Substitutions in a nanobody against SdhE

The target is the FAD assembly factor SdhE from Pseudomonadota.

Target sequence: MDNQLLLKKILYRSKYRGCKETDFLLGNFFTNHAQDLEQYDLELCEDFLNEDDMMIYDWIVTKDDFPKKYQKIILAIRNFHDINR

Starting nanobody, numbered sequentially along the chain: QVQLVESGGGLVQAGDSLRLSCAASGRTSSIGNIGWFRQALGKEREFVAVISRNGGSTYYTDSVKGRFTISRDNAKNTVYLQMNSLKPEDTAVYYCARVPFPVSNPSLVEALADYWGQGTQVTVSS

Here is the predicted structure of the unmutated complex.
Amino acid sequence: MDNQLLLKKILYRSKYRGCKETDFLLGNFFTNHAQDLEQYDLELCEDFLNEDDMMIYDWIVTKDDFPKKYQKIILAIRNFHDINR
Amino acid sequence: QVQLVESGGGLVQAGDSLRLSCAASGRTSSIGNIGWFRQALGKEREFVAVISRNGGSTYYTDSVKGRFTISRDNAKNTVYLQMNSLKPEDTAVYYCARVPFPVSNPSLVEALADYWGQGTQVTVSS
């Protein structure tokens, strides 16, 4: 899949998950950073967005730990929303 | 694919100025968000300054505020660190690193960096 199609898929899926909390946390972050994402690991972003909404919410908001492979994405989302852990 | 190359280091006297450059090699439309870091002999690497991809946000560590200016020239795909009023305490290897997302918290900039240059030596004699 070319990077522009994958980026569009990522942006859509971050905004329209059907869960109010994750739509907010992910949609604003990925939309605001769309141009930065072109140079980031889009397959990793897609893998992250494929995770369950409850797990994603917990990693960003409630838990101290998370899968190491998602560390940079999770820390960046926390920084964007000013969530200090 | 993308390599960052620092240049502009050298030996100068206290009070002098230097301009460091961070350039991307390879095919890329943008160098991205760039942070400068430095590591003095026997010390941990520390954050110096960061600039967002569009140039709209800059942040500096306290010890360089008012003396150092980070800037970018998007036509040349290059980020600069203008270092004025240099002090012996500024002696270090200076690294640029790409940061995939803009950050406002200096403590996160290094943790988020994903590509690092090889470094350029700056030596400030008294």

All structures here are models, and every statement about binding is a prediction computed from them rather than a measurement.

1. The first candidate carries Gly32Ala in CDR1 with Ala113Pro and Asp114Arg in CDR3, and predicted binding is weaker. In the parent sequence, Ala113 makes a backbone hydrogen bond to target Lys72, which Asp114 also grazes. The candidate cannot be placed reliably on the target. Proline may distort that backbone and arginine may repel the lysine, but their effects are not separated.

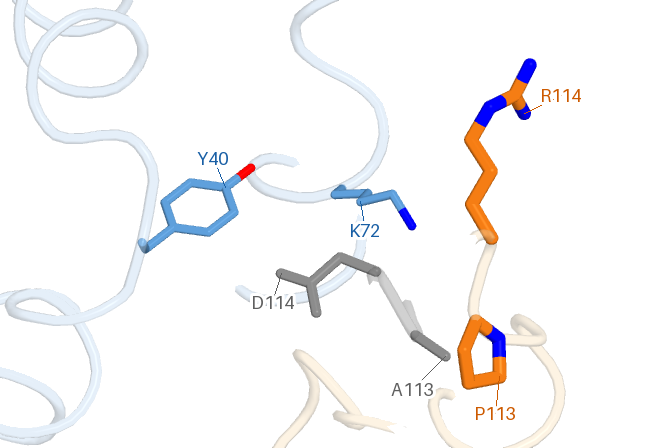
Asp114Arg and Ala113Pro are overlaid on the parent pose near target Tyr40 and Lys72, with old side chains gray, new ones orange and target residues blue. Dashes in these pictures mark polar contacts in a single prediction; the text follows the consensus of the predictions, so the two can differ.

2. With Phe101Pro, Leu108Phe and Leu112Arg, all in CDR3, the modelled interface deteriorates. The parent's Phe101 nestles among target Phe29, His33, Leu37, Tyr40 and Ala76. Its Leu108 meets target Asn79, and its Leu112 lies along target Lys72, Leu75 and Ala76. No dependable pose emerges, plausibly because proline and a charged arginine are poor replacements on this largely nonpolar surface.

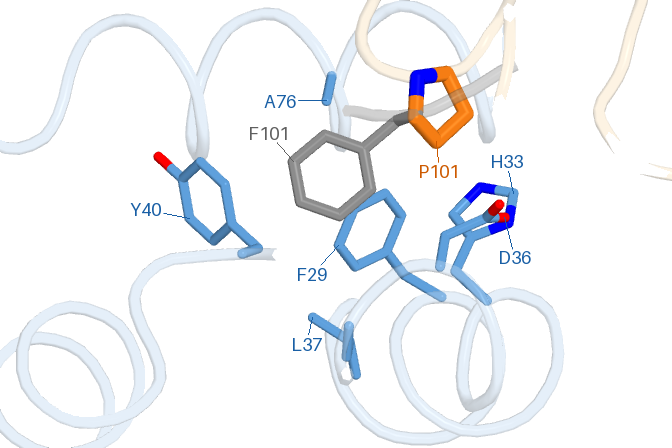
Phe101Pro is overlaid on the parent pose among target Phe29, His33, Leu37, Tyr40 and Ala76.

3. Arg53Tyr in CDR2, combined with Pro100Glu and Val103Ile in CDR3, is disfavored by the calculation. Binder Arg53 forms a salt bridge with target Asp36 and a hydrogen bond to target Gln35, while Pro100 and Val103 rest against target Tyr40 and Asn79, respectively. The new contacts are uncertain. Tyrosine cannot supply the salt bridge, though any of the three substitutions could contribute.

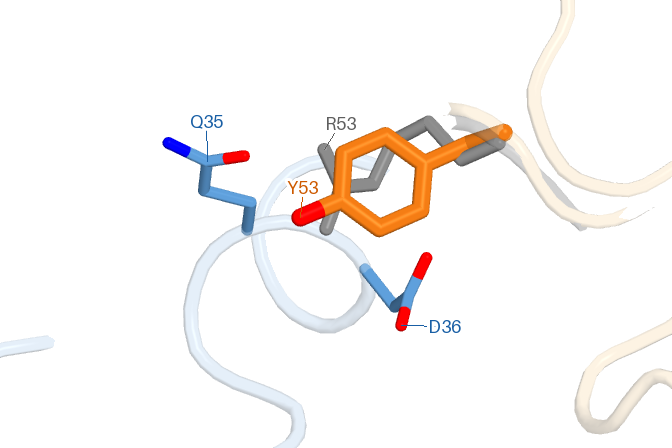
Arg53Tyr is overlaid on the parent pose beside target Gln35 and Asp36.

4. Ser30His in CDR1 is paired with Val103Leu, and computed binding goes down. The parent has a backbone hydrogen bond between Ser30 and target Gln39, and its Val103 sits against target Asn79. Both replacements are larger and might crowd these sites, but without a reliable pose the cause stays open.

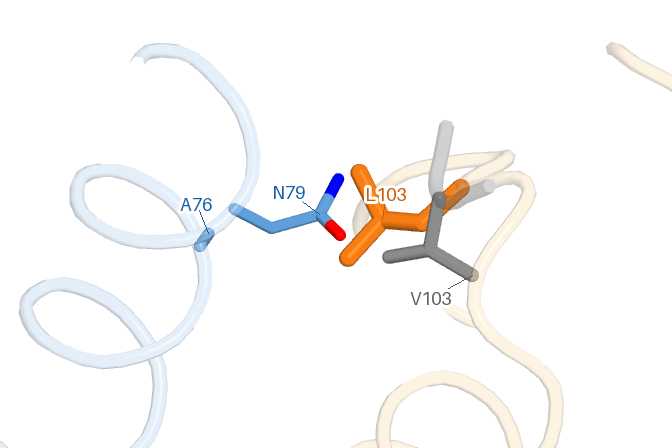
Val103Leu is shown with target Ala76 and Asn79.

5. Introducing Asn33Leu in CDR1 and Asp114Leu in CDR3 makes predicted binding weaker. Binder Asn33 hydrogen-bonds to target Asp36, whereas Asp114 only brushes target Tyr40 and Lys72. The candidate's placement is uncertain, but a leucine side chain cannot hydrogen-bond, so the target carboxylate probably loses a partner.

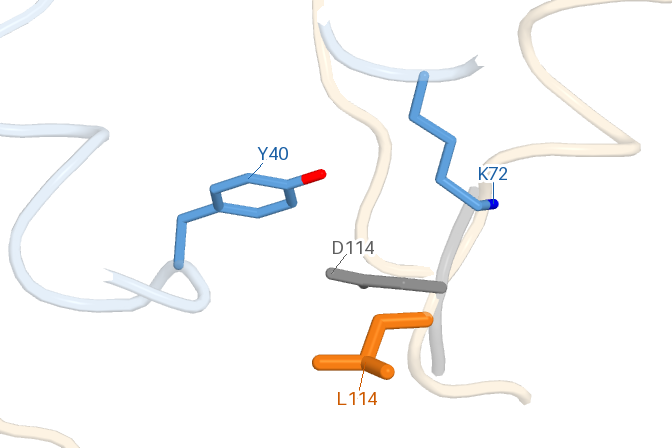
Asp114Leu is overlaid on the parent pose near target Tyr40 and Lys72.

6. Leu112Met alone leaves computed binding about the same. Where leucine lies against target Lys72, Leu75 and Ala76, methionine engages only the lysine, adding a backbone hydrogen bond to it. Elsewhere, binder Phe101 picks up target Asp36 and binder Leu108 reaches target Leu75. Gains and losses appear to cancel, and the starting nanobody remains the parent sequence.

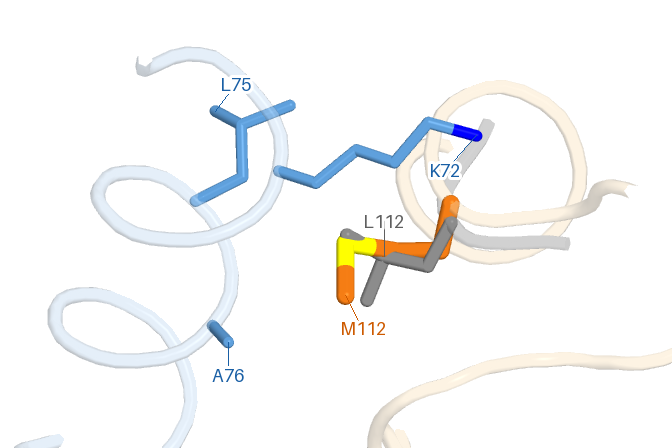
Leu112Met is shown with target Lys72, Leu75 and Ala76.

7. With Ser104Asp and Asn105Asp in CDR3, predicted binding is stronger. Both original residues only skim target Asn79. Asp104 now hydrogen-bonds to it, despite coming close to the like charge of target Asp82, while Asp105 stays peripheral. An amide is a good donor for a carboxylate, but neither substitution can be credited alone. Both enter the parent sequence.

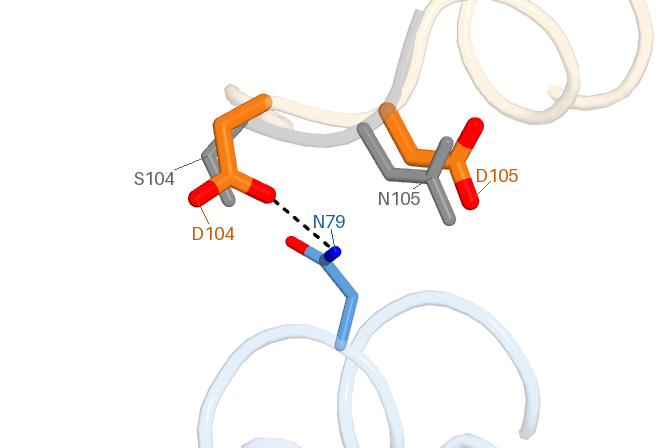
Ser104Asp and Asn105Asp are shown beside target Asn79.

8. The CDR3 substitutions Pro100Phe, Pro102Val and Leu112Met make the modelled interface deteriorate sharply. In the parent, the two prolines lean on target Tyr40 and His33, and Leu112 holds target Lys72 through packing and a backbone hydrogen bond. The candidate finds no convincing pose. The prolines flank binder Phe101, so replacing both this way may disturb how the loop presents that ring.

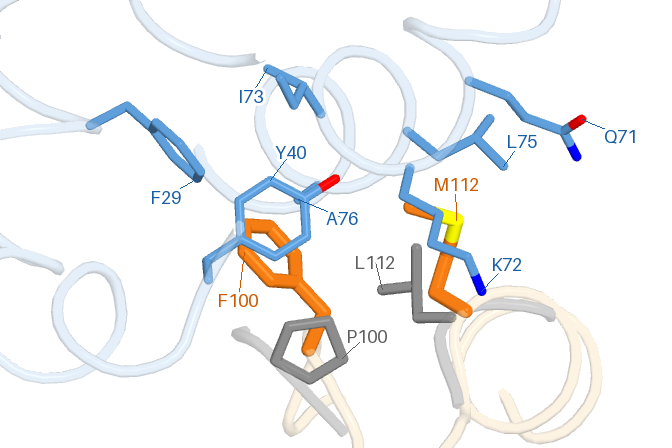
Pro100Phe and Leu112Met are overlaid on the parent pose near target Tyr40, Lys72, Leu75 and Ala76.

9. Arg53Tyr, now on its own, is strongly disfavored by the calculation. The parent's arginine lies against target Gln35, hydrogen-bonds to it and pairs with the charge of target Asp36. With tyrosine, the complex is no longer modelled reliably. Here the loss belongs to one position, suggesting that a neutral ring cannot replace a long, positive side chain.

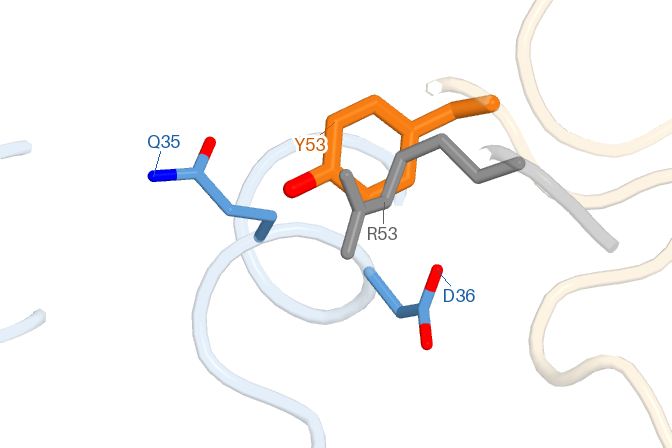
Arg53Tyr is shown with target Gln35 and Asp36.

10. Asn54Ser in CDR2, together with Pro100Phe and Leu112Met, leaves predicted binding essentially unchanged. Binder position 54 makes no lasting contact either way. Phe100 extends from target Tyr40 to Gln39 and Lys72, and Met112 covers target Lys72, Leu75 and Ala76. Among other shifts, binder Thr28 loses its hydrogen bond to target Gln39, and Phe101 trades target His33 for Asp36 and Lys72. The parent is kept. Comparison with candidate 8 suggests that Pro102Val is costly in that combination.

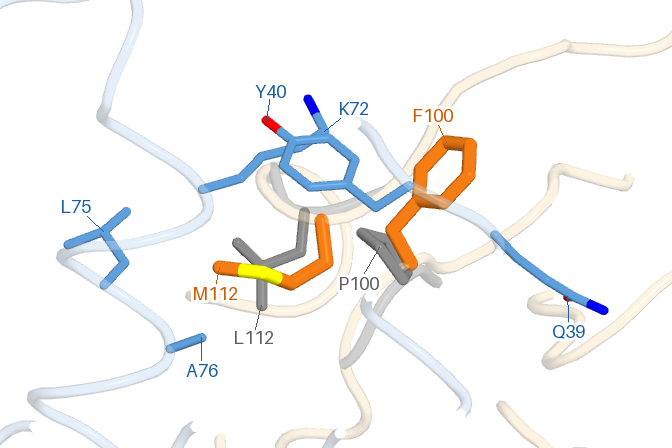
Leu112Met and Pro100Phe are shown with target Gln39, Tyr40, Lys72, Leu75 and Ala76.

11. When CDR1 takes Ser29Thr and Asn33Leu, computed binding goes down steeply. Binder Ser29 has only a glancing contact with target Gln39, whereas Asn33 hydrogen-bonds to target Asp36. The new arrangement is unresolved. As in candidate 5, losing the asparagine's amide is a likely cause, although neither candidate isolates it.

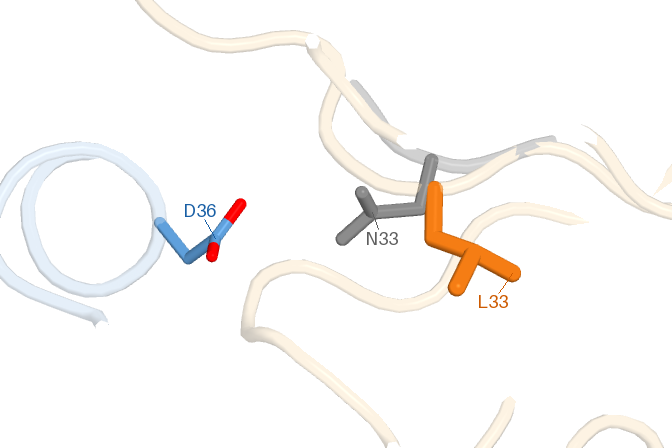
Asn33Leu is overlaid on the parent pose beside target Asp36.

12. Ile31Phe in CDR1, with Leu108Lys and Asp114Glu in CDR3, gives much weaker predicted binding. Of the original residues, only Leu108 is well seated, against target Asn79; Ile31 and Asp114 just reach target Gln39 and Lys72. Added bulk or the new charge might interfere, but the pose is unreliable and the contacts do not explain so large a loss.

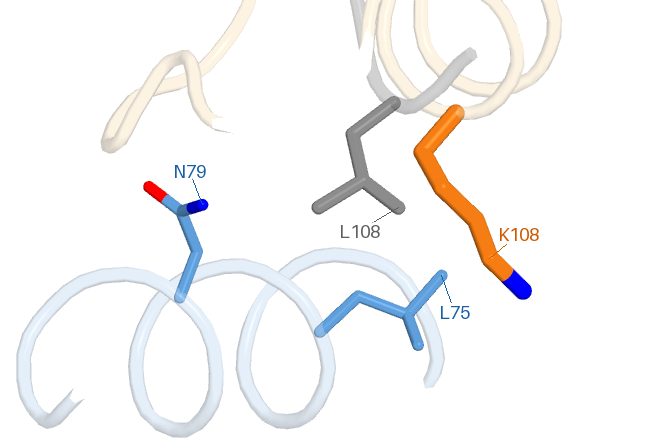
Leu108Lys is overlaid on the parent pose near target Leu75 and Asn79.

13. With Pro100Ala, Pro102Val and the reversion Asp104Ser, the modelled interface improves. Ala100 keeps the contact with target Tyr40, Val102 largely withdraws from target His33, and Ser104 gives up the hydrogen bond to target Asn79 but removes the charge near target Asp82. Binder Thr28 and Ala111 lose their hydrogen bonds to the target, while Phe101 gains packing against target Asp36 and Val103 against target Ala76. Reduced repulsion or a better seated loop could account for the gain, and losing both prolines is evidently tolerable in this combination. All three substitutions are carried forward.

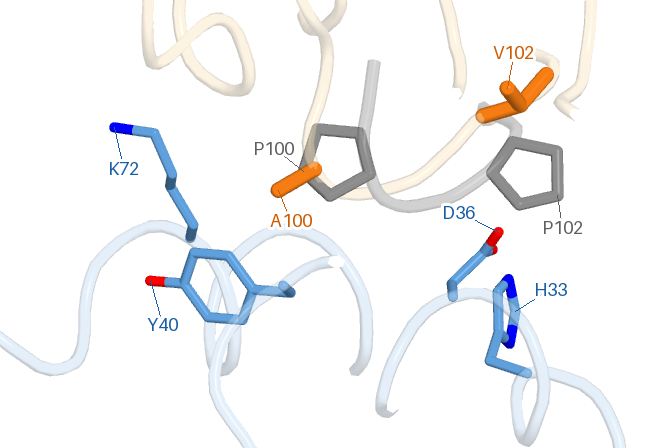
Pro100Ala and Pro102Val are shown with target His33, Asp36, Tyr40 and Lys72.

14. Leu112Met is made on this new parent, and computed binding goes up markedly. Leucine here touches only target Lys72, whereas methionine spans Lys72, Leu75 and Ala76 along the target helix. Binder Ala111 regains its backbone hydrogen bond to that lysine and Arg98 settles against target Gln39, although Leu108 leaves target Asn79. Since the same substitution is neutral in candidate 6, the flexible, unbranched side chain seems to pay off through its fit with the altered CDR3. It joins the parent sequence.

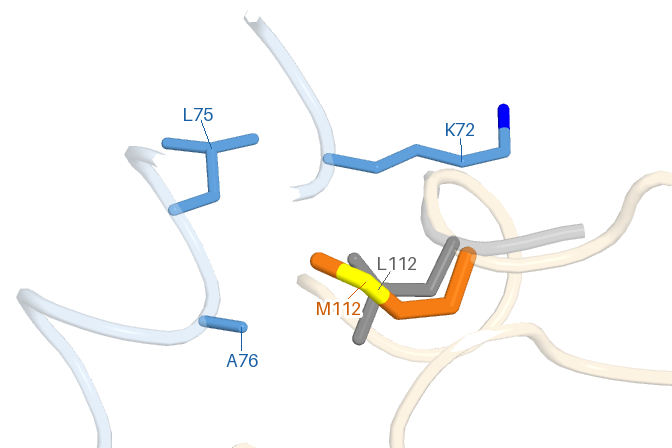
Leu112Met is shown beside target Lys72, Leu75 and Ala76.

15. The single CDR3 substitution Phe101Ile makes predicted binding far weaker. The parent's ring is surrounded by target Phe29, His33, Asp36, Leu37 and Tyr40 from one helical stretch and Lys72, Ile73 and Ala76 from another. Isoleucine yields no trustworthy pose. Hydrophobicity alone appears insufficient, probably because a shorter, branched side chain cannot fill the space the flat ring occupies.

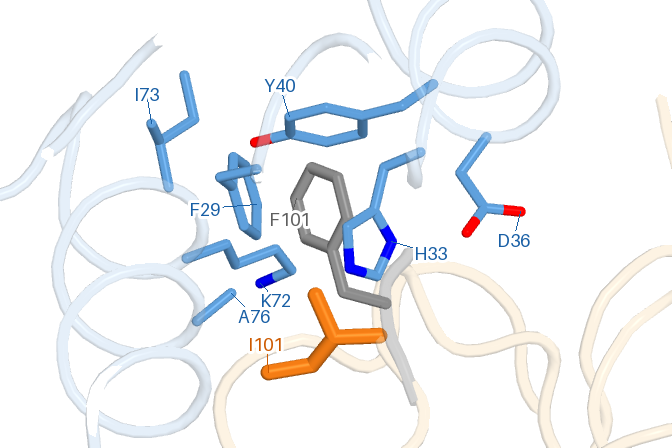
Phe101Ile is overlaid on the parent pose among target Phe29, His33, Tyr40, Ile73 and Ala76.

16. Met112Trp is heavily disfavored by the calculation. Methionine follows the surface of target Lys72, Leu75 and Ala76, while the tryptophan candidate cannot be positioned with confidence. A broad, rigid indole is probably too bulky for a site that accommodates leucine or methionine. The parent sequence stands.

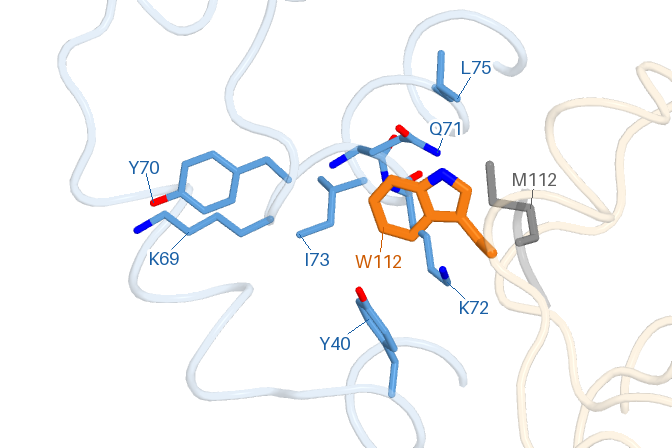
Met112Trp is overlaid on the parent pose near target Tyr40, Gln71, Lys72, Ile73 and Leu75.

The best design is candidate 14, whose predicted binding is far stronger than that of the starting nanobody and whose interface is modelled with confidence. It retains Pro100Ala, Pro102Val, Asn105Asp and Leu112Met, all in CDR3.

Final sequence: QVQLVESGGGLVQAGDSLRLSCAASGRTSSIGNIGWFRQALGKEREFVAVISRNGGSTYYTDSVKGRFTISRDNAKNTVYLQMNSLKPEDTAVYYCARVAFVVSDPSLVEAMADYWGQGTQVTVSS

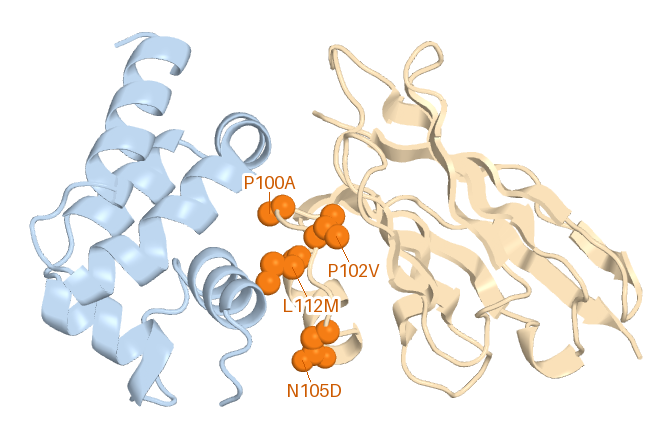
The whole final complex shows the target in pale blue and the binder in pale orange, with side chains that differ from the start as orange spheres.

Against SdhE, the predictions favor a nonpolar CDR3 core bordered by polar contacts. Binder position 101 is best served by phenylalanine, set between the target's helical stretches. Position 112 suits a flexible nonpolar side chain across target Lys72, Leu75 and Ala76, with methionine preferred in the loop that carries Ala100, Val102 and Asp105. Alanine at 100 suffices against target Tyr40, and binder Val103 covers target Ala76 and Asn79.

Around this core, the favored model gives target Asp36 two partners, the positive charge of binder Arg53 and the amide of Asn33. Binder Ser30, Arg53 and Arg98 engage target Gln39, Ser104 hydrogen-bonds to target Asn79, and Ala111 makes a backbone hydrogen bond to target Lys72. The calculations argue most clearly against tyrosine at binder position 53, isoleucine at 101 and tryptophan at 112, and less directly against leucine at 33. They also suggest judging CDR3 substitutions in combination, since the same side chain can be neutral in one loop and strongly favored in another.